Single-residue changes in a minibinder against acyl carrier protein

The target was acyl carrier protein, with the sequence: MTSEAIQARLKQIVKPYVNNQENFENLSPESNFINDLEINSANLVDIVLDVEDEFDIRIENDDMEKMTDVETTVEVIQNKLKAK

The starting minibinder had the sequence: SSEGLTPEQKKKFKELLRKILLAIKKLKRIARKYAGDPEKKKRELKKFAKEKSDVFEQAIAALKDPSFLAFIKEWMLEIIEEGIKMYKEIMAQ

Predicted complex (target, then binder):
């Protein structure tokens, strides 16, 4: 699955939690969930659960620590899909 | 920052953090799984919260420990605080 396809699905996953609509509309690999999208830190776990359900993968605690921006999250997802 | 913590403290805190985050993730997964069945959601959340009460009570105690607070990042603190709030609400039912 391409990074672009993963990012497009991730954009839909984070949409309910975003508080900065301009930065959401202009989503890029560098977009930070907390700082740029203004997602509440407590909702990062909800995003993890949505990602697990969307991609049918399991995300471990060490992977969660990396899931702070779009490109690192896409990388985690890609690595988990390859390991299936 | 974890500056000044011994290797033993870091190992202990990492294991505790792992247990806390796993319990919070499971709480949220149960709430989502049974979102369409309020009575079953309530029962399953309470069952799990009772089963893992030691972990949540350790989390409450850990947030009072300056060494643990120095070990974790601020966004982890916010996750743990929400998890504790959920736990307390469940146990108060």

All structures and binding outcomes here were computed rather than measured, so experiments might show different effects.

(1) The first candidate introduced Arg29Ala into helix 1 of the binder, and predicted binding declined relative to the starting design, which remained the baseline. Arg29 had rested against target Leu49 and formed salt bridges with target Glu52 and Asp53. Alanine kept only the leucine contact, suggesting that pairing with the acidic residues mattered.

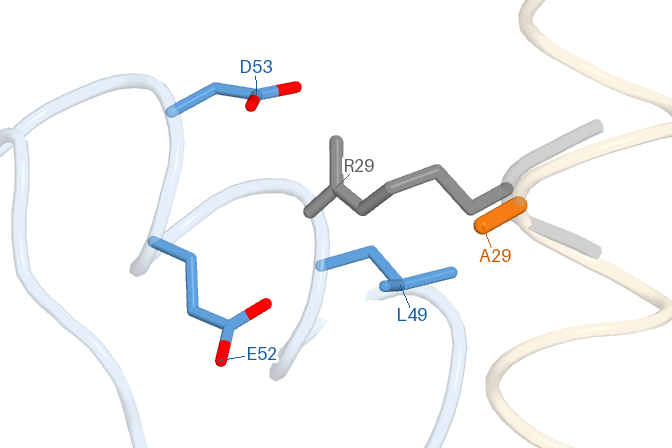
Binder change Arg29Ala, with the old side chain in gray, the new one in orange, and target Leu49, Glu52 and Asp53 in blue. Each close-up shows one of several predicted models, with close polar atoms joined by dashes; only those that persist from model to model count as bonds in the text.

(2) Predicted binding strength for the Met76Arg candidate was far lower than for the baseline. Met76, in binder helix 4, had lain against target Glu65. Although arginine can pair with glutamate, this candidate could not be placed reliably on the target, so the cause of the decline remained unclear.

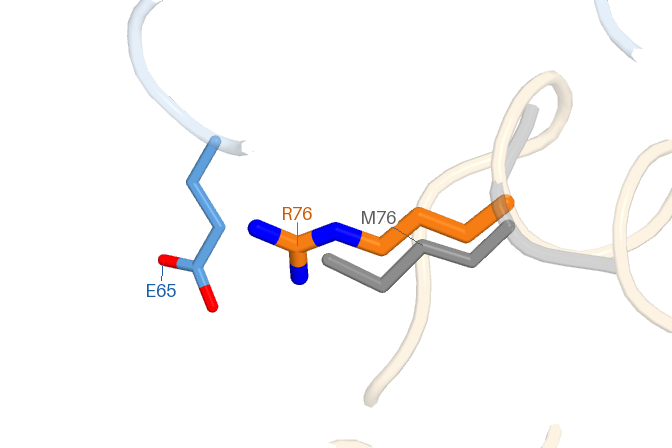
Binder change Met76Arg with target Glu65.

(3) The Leu22Glu candidate was predicted to bind better and became the baseline. In binder helix 1, leucine had grazed target Asn61, whereas glutamate lightly touched target Arg58. Elsewhere, binder Leu21 gained contact with target Asn61, binder Arg32 moved a salt bridge from target Asp53 to Asp46, and binder Lys28 lost its hydrogen bond to the backbone of target Ala42. Attraction to Arg58 may have helped, as may these rearrangements.

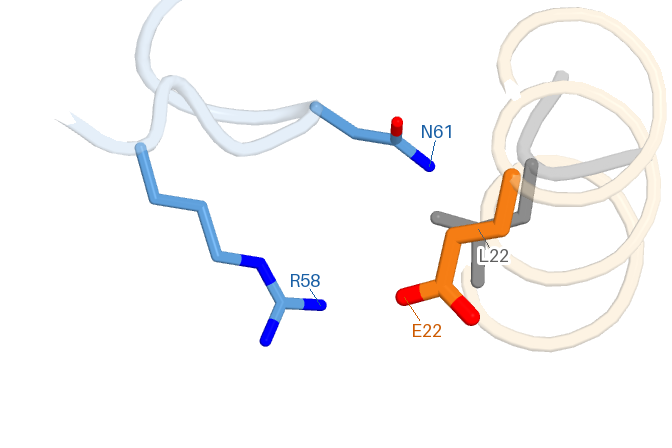
Binder change Leu22Glu with target Arg58 and Asn61.

(4) With Lys25Val, the binder ended up with much worse modelled binding than the baseline. Lys25, in helix 1, had contacted target Leu49, paired with target Glu52 and donated a hydrogen bond to the backbone of target Ile59. Valine met target Met64 instead, and binder Arg29 came close to the like-charged target Arg58. Loss of the lysine's charged amino group was a likely cause.

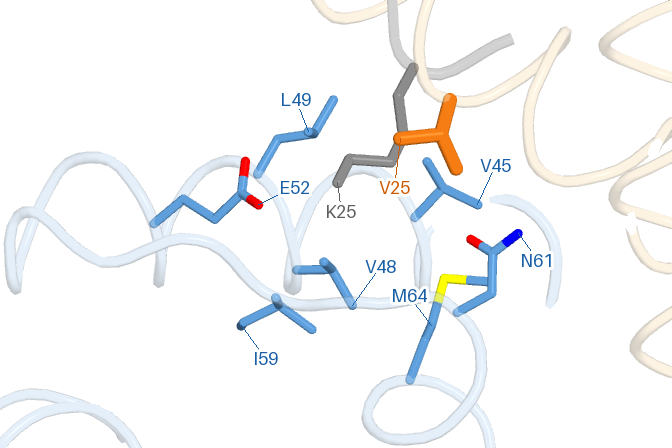
Binder change Lys25Val with target residues including Leu49, Glu52, Ile59 and Met64.

(5) Arg32Leu left predicted affinity far below the baseline. Arg32, further along binder helix 1, had formed salt bridges with target Asp46 and Asp50, hydrogen-bonded to the Asp46 backbone and leaned on target Leu49. The candidate yielded no dependable bound arrangement, plausibly because a nonpolar side chain could not engage this acidic patch.

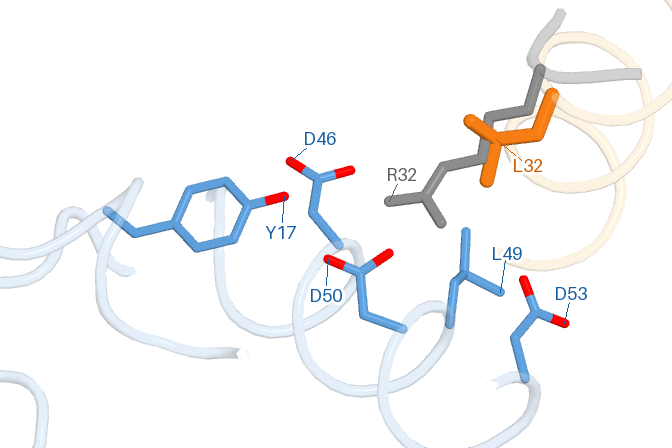
Binder change Arg32Leu with target residues including Asp46, Leu49 and Asp50.

(6) Once Glu82Asp was introduced, the design was predicted to bind neither more tightly nor more weakly, and the baseline was retained. In binder helix 4, both glutamate and the shorter aspartate sat against target Ala42, so this contact apparently did not require the extra reach.

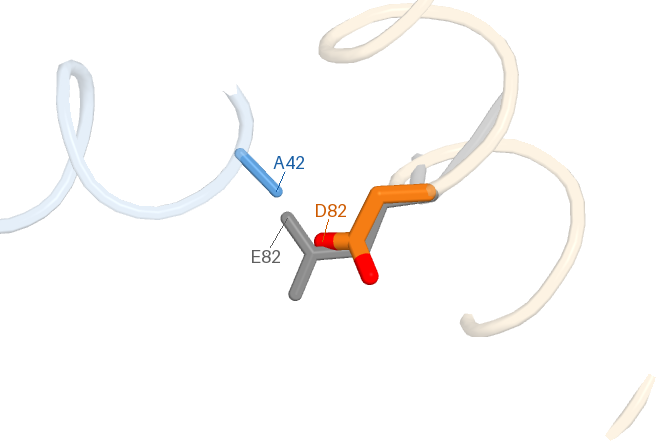
Binder change Glu82Asp with target Ala42.

(7) The next candidate introduced Leu21Ile into binder helix 1, and predicted binding improved, so the change joined Leu22Glu in the baseline. Both isomers contacted target Asn61. Binder Trp75 gained contact with target Met64, while binder Arg18 lost its packing and backbone hydrogen bond with target Asn61, and binder Met76 parted from target Glu65. Isoleucine's different branching may have adjusted how the helices sat, but the local contact did not explain the gain.

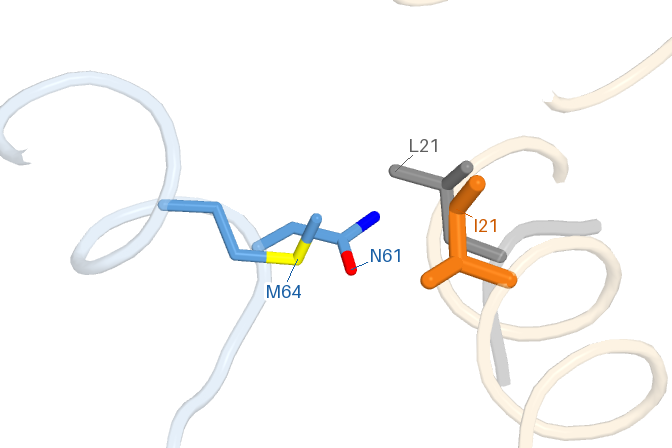
Binder change Leu21Ile with target Asn61 and Met64.

(8) Computed binding strength for the Arg29His candidate was much lower than for the baseline. Histidine only brushed target Leu49 and lost the salt bridges to target Glu52 and Asp53. Being shorter than arginine and mostly uncharged at neutral pH, it was probably a poor partner for these carboxylates.

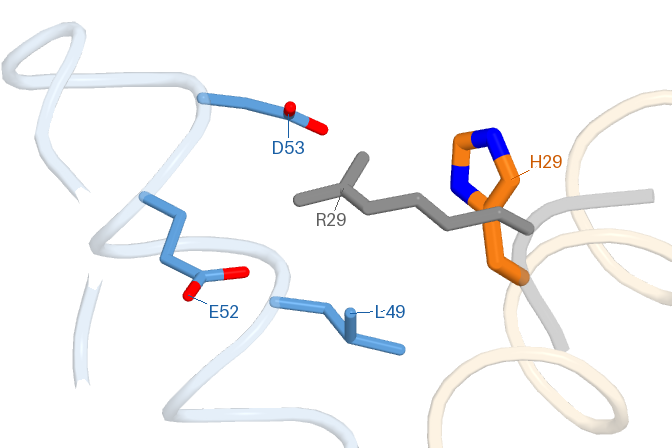
Binder change Arg29His with target Leu49, Glu52 and Asp53.

(9) The Arg29Phe candidate was predicted to bind far worse than the baseline. Phenylalanine gave up the ion pairs with target Glu52 and Asp53 and, although hydrophobic, scarcely met target Leu49. New contacts elsewhere, including binder Ile21 against target Met64, apparently could not compensate.

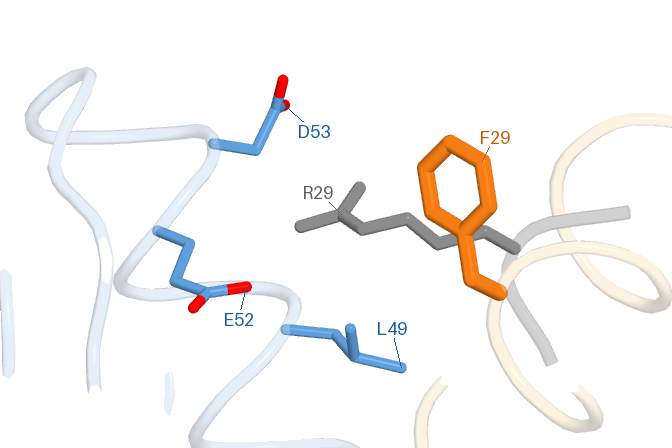
Binder change Arg29Phe with target Leu49, Glu52 and Asp53.

(10) With Arg18Glu, modelled binding ended up about as strong as before, and the change was not kept. In binder helix 1, glutamate settled against target Asn61, which the baseline arginine only grazed. The baseline's salt bridge between binder Glu22 and target Arg58 was lost. Tolerance of a charge reversal suggested that binder position 18 did not need a positive charge.

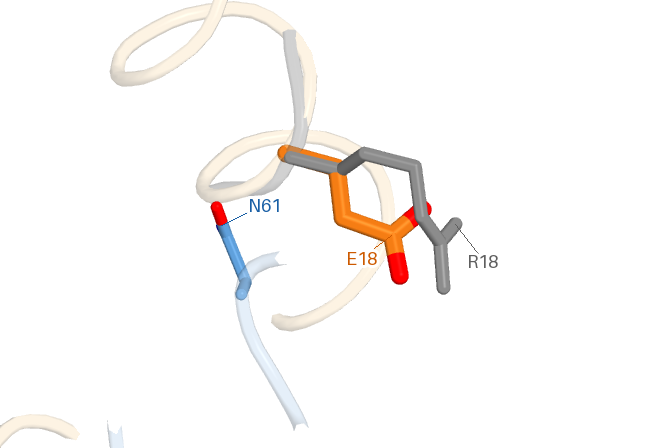
Binder change Arg18Glu with target Asn61.

(11) Lys25Ser left expected affinity far lower than that of the baseline. Serine made only marginal contact with target Val45 and Leu49, and the links to target Glu52 and the Ile59 backbone disappeared. Binder Arg29 also lost its salt bridge with target Asp53. Polarity without lysine's length and charge seemed insufficient.

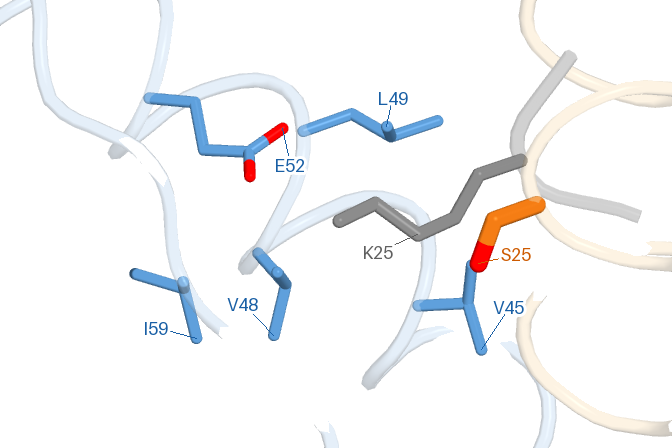
Binder change Lys25Ser with target residues including Val45, Leu49, Glu52 and Ile59.

(12) Once Glu78Asn was introduced, predicted binding became neither tighter nor weaker, and the baseline stood. Glu78, in binder helix 4, had both packed against and hydrogen-bonded to target Ser41. Asparagine preserved the hydrogen bond alone, suggesting that a neutral polar group could serve as well as a charged one.

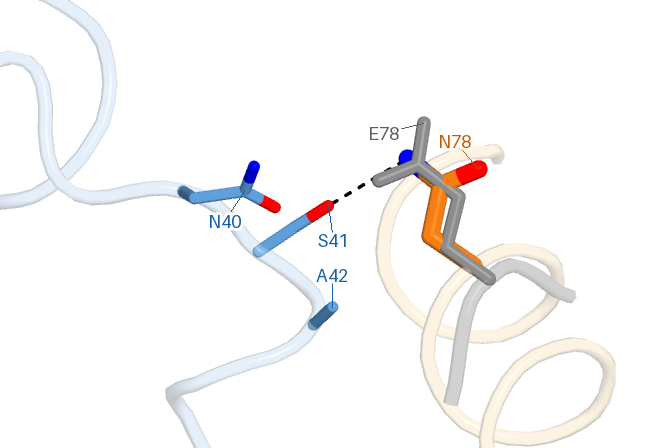
Binder change Glu78Asn with target Asn40, Ser41 and Ala42.

(13) The change Arg32Tyr was made to the binder, and the outcome was a large decline from the baseline in predicted binding. Tyrosine still lay against target Leu49 and formed a hydrogen bond with target Asp46, but the salt bridges to Asp46 and Asp50 were gone. Packing and a neutral hydrogen bond apparently could not replace the positive charge.

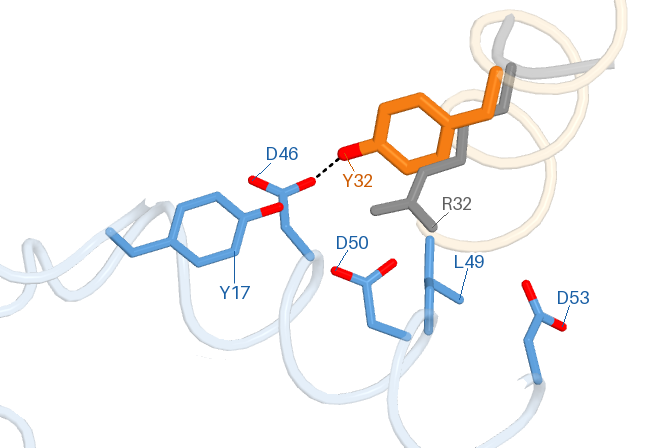
Binder change Arg32Tyr with target residues including Asp46, Leu49 and Asp50.

(14) Modelled binding strength for the Arg18Lys candidate was level with the baseline, and the change was not carried forward. Lysine, like arginine, only skimmed target Asn61, consistent with a peripheral role for this binder side chain.

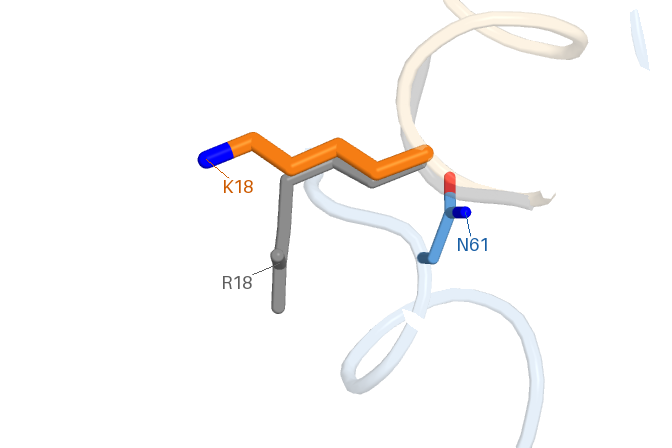
Binder change Arg18Lys with target Asn61.

(15) The Arg29Val candidate was predicted to bind much worse than the baseline. Valine maintained contact with target Leu49 but could not pair with target Glu52 or Asp53. As with alanine, the nonpolar contact survived, again pointing to the missing charge as the likely cause.

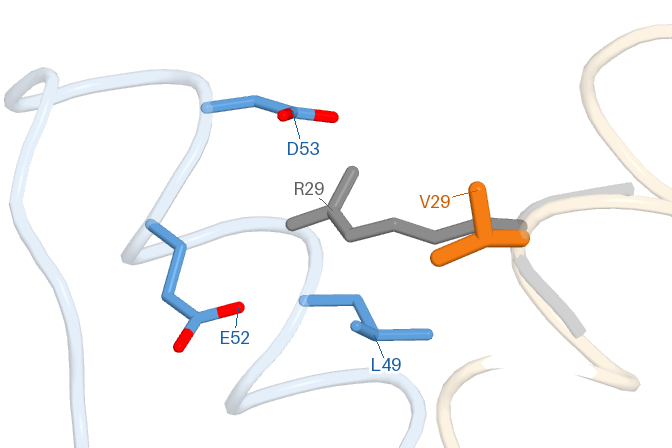
Binder change Arg29Val with target Leu49, Glu52 and Asp53.

(16) With Lys25Glu, the binder ended up far below the baseline in computed binding, and its position on the target was uncertain. In the baseline arrangement, glutamate would face the like-charged target Glu52 and could not donate lysine's hydrogen bond to the backbone of target Ile59. Both effects plausibly contributed.

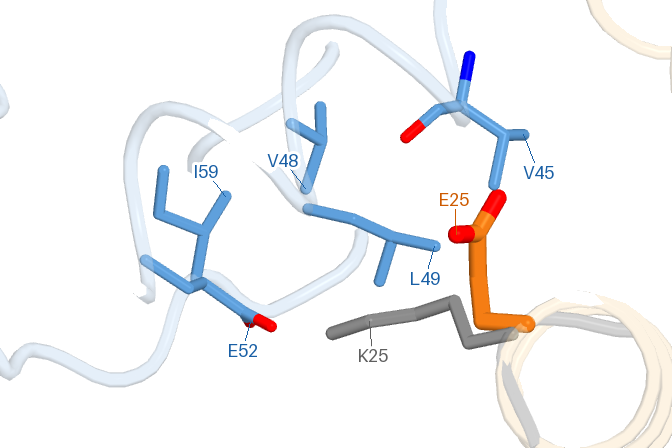
Binder change Lys25Glu laid onto the baseline pose, with target residues including Leu49, Glu52 and Ile59.

(17) Lys25Met left predicted affinity much lower than that of the baseline. Methionine contacted target Met64 in place of lysine's interactions with target Leu49, Glu52 and Ile59, and binder Arg29 again lost its pairing with target Asp53. Because methionine approximates lysine's shape, the result suggested that length was not enough without the charged tip.

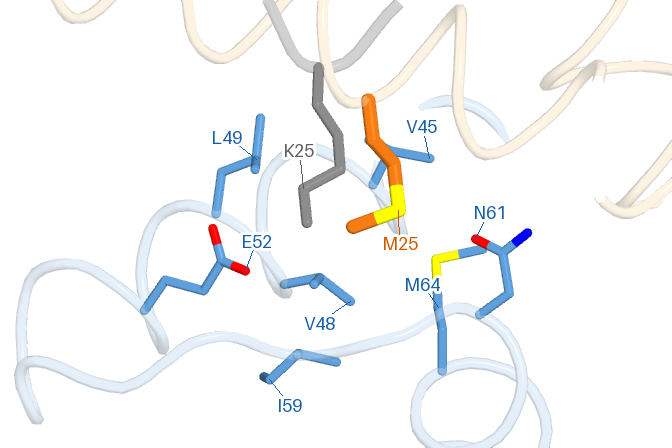
Binder change Lys25Met with target residues including Leu49, Glu52, Ile59 and Met64.

(18) Once Arg29Tyr was introduced, the design was predicted to be a far weaker binder than the baseline. Tyrosine hardly reached target Leu49 and lacked the salt bridges to target Glu52 and Asp53, while binder Arg32 lost its own to target Asp46. A hydroxyl on the aromatic ring seemed no substitute for arginine's charge.

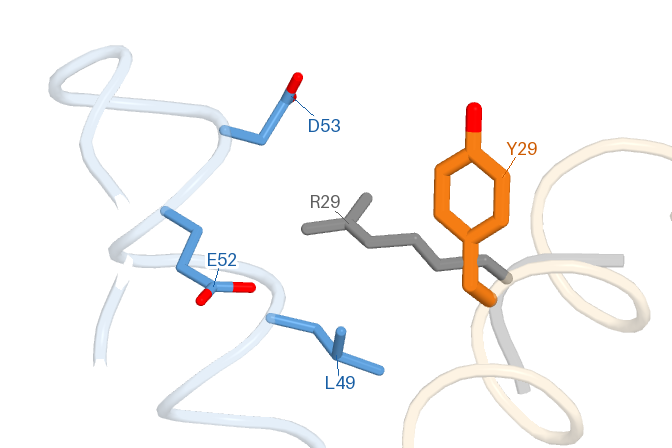
Binder change Arg29Tyr with target Leu49, Glu52 and Asp53.

The best design overall was Leu21Ile/Leu22Glu, which had a confidently modelled interface and was predicted to bind far better than the starting design. Its sequence was: SSEGLTPEQKKKFKELLRKIIEAIKKLKRIARKYAGDPEKKKRELKKFAKEKSDVFEQAIAALKDPSFLAFIKEWMLEIIEEGIKMYKEIMAQ

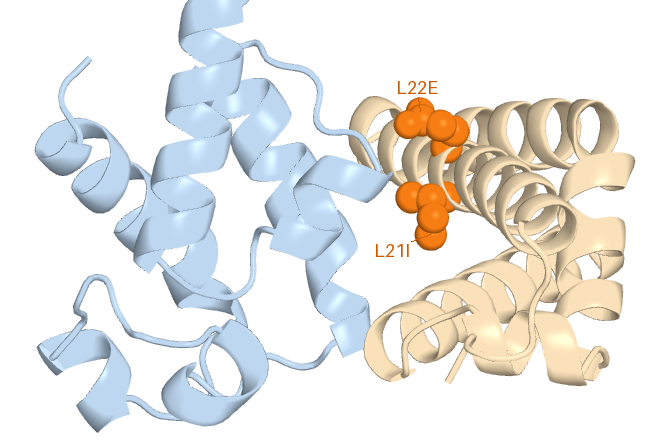
The final complex, with the target in pale blue, the binder in pale orange, and the side chains that differ from the start as orange spheres.

The predictions favored long, positively charged side chains on successive turns of binder helix 1, lying against target Leu49 and reaching the acidic residues around it. Binder Lys25 engaged target Glu52 and the Ile59 backbone, binder Arg29 engaged target Glu52 and Asp53, and binder Arg32 engaged target Asp46 and Asp50. Nearby, the preferred binder residues were isoleucine at 21, against target Asn61, and glutamate at 22, opposite target Arg58. Binder Lys14 and Lys28 paired with target Asp62 and Asp46, respectively, but were not varied.

Binder helix 4 supplied nonpolar contacts through Trp75, against target Leu44, Met64 and Glu65, and Ile79, against target Val45, although neither was tested by substitution. Other binder positions allowed some latitude: 78 accepted glutamate or asparagine as a hydrogen-bonding partner for target Ser41, 82 accepted either acidic residue, and 18 accepted either charge. The predictions argued against arginine at binder position 76 and, most consistently, against removing the positive charge at 25, 29 or 32, even when the replacement still packed against the target.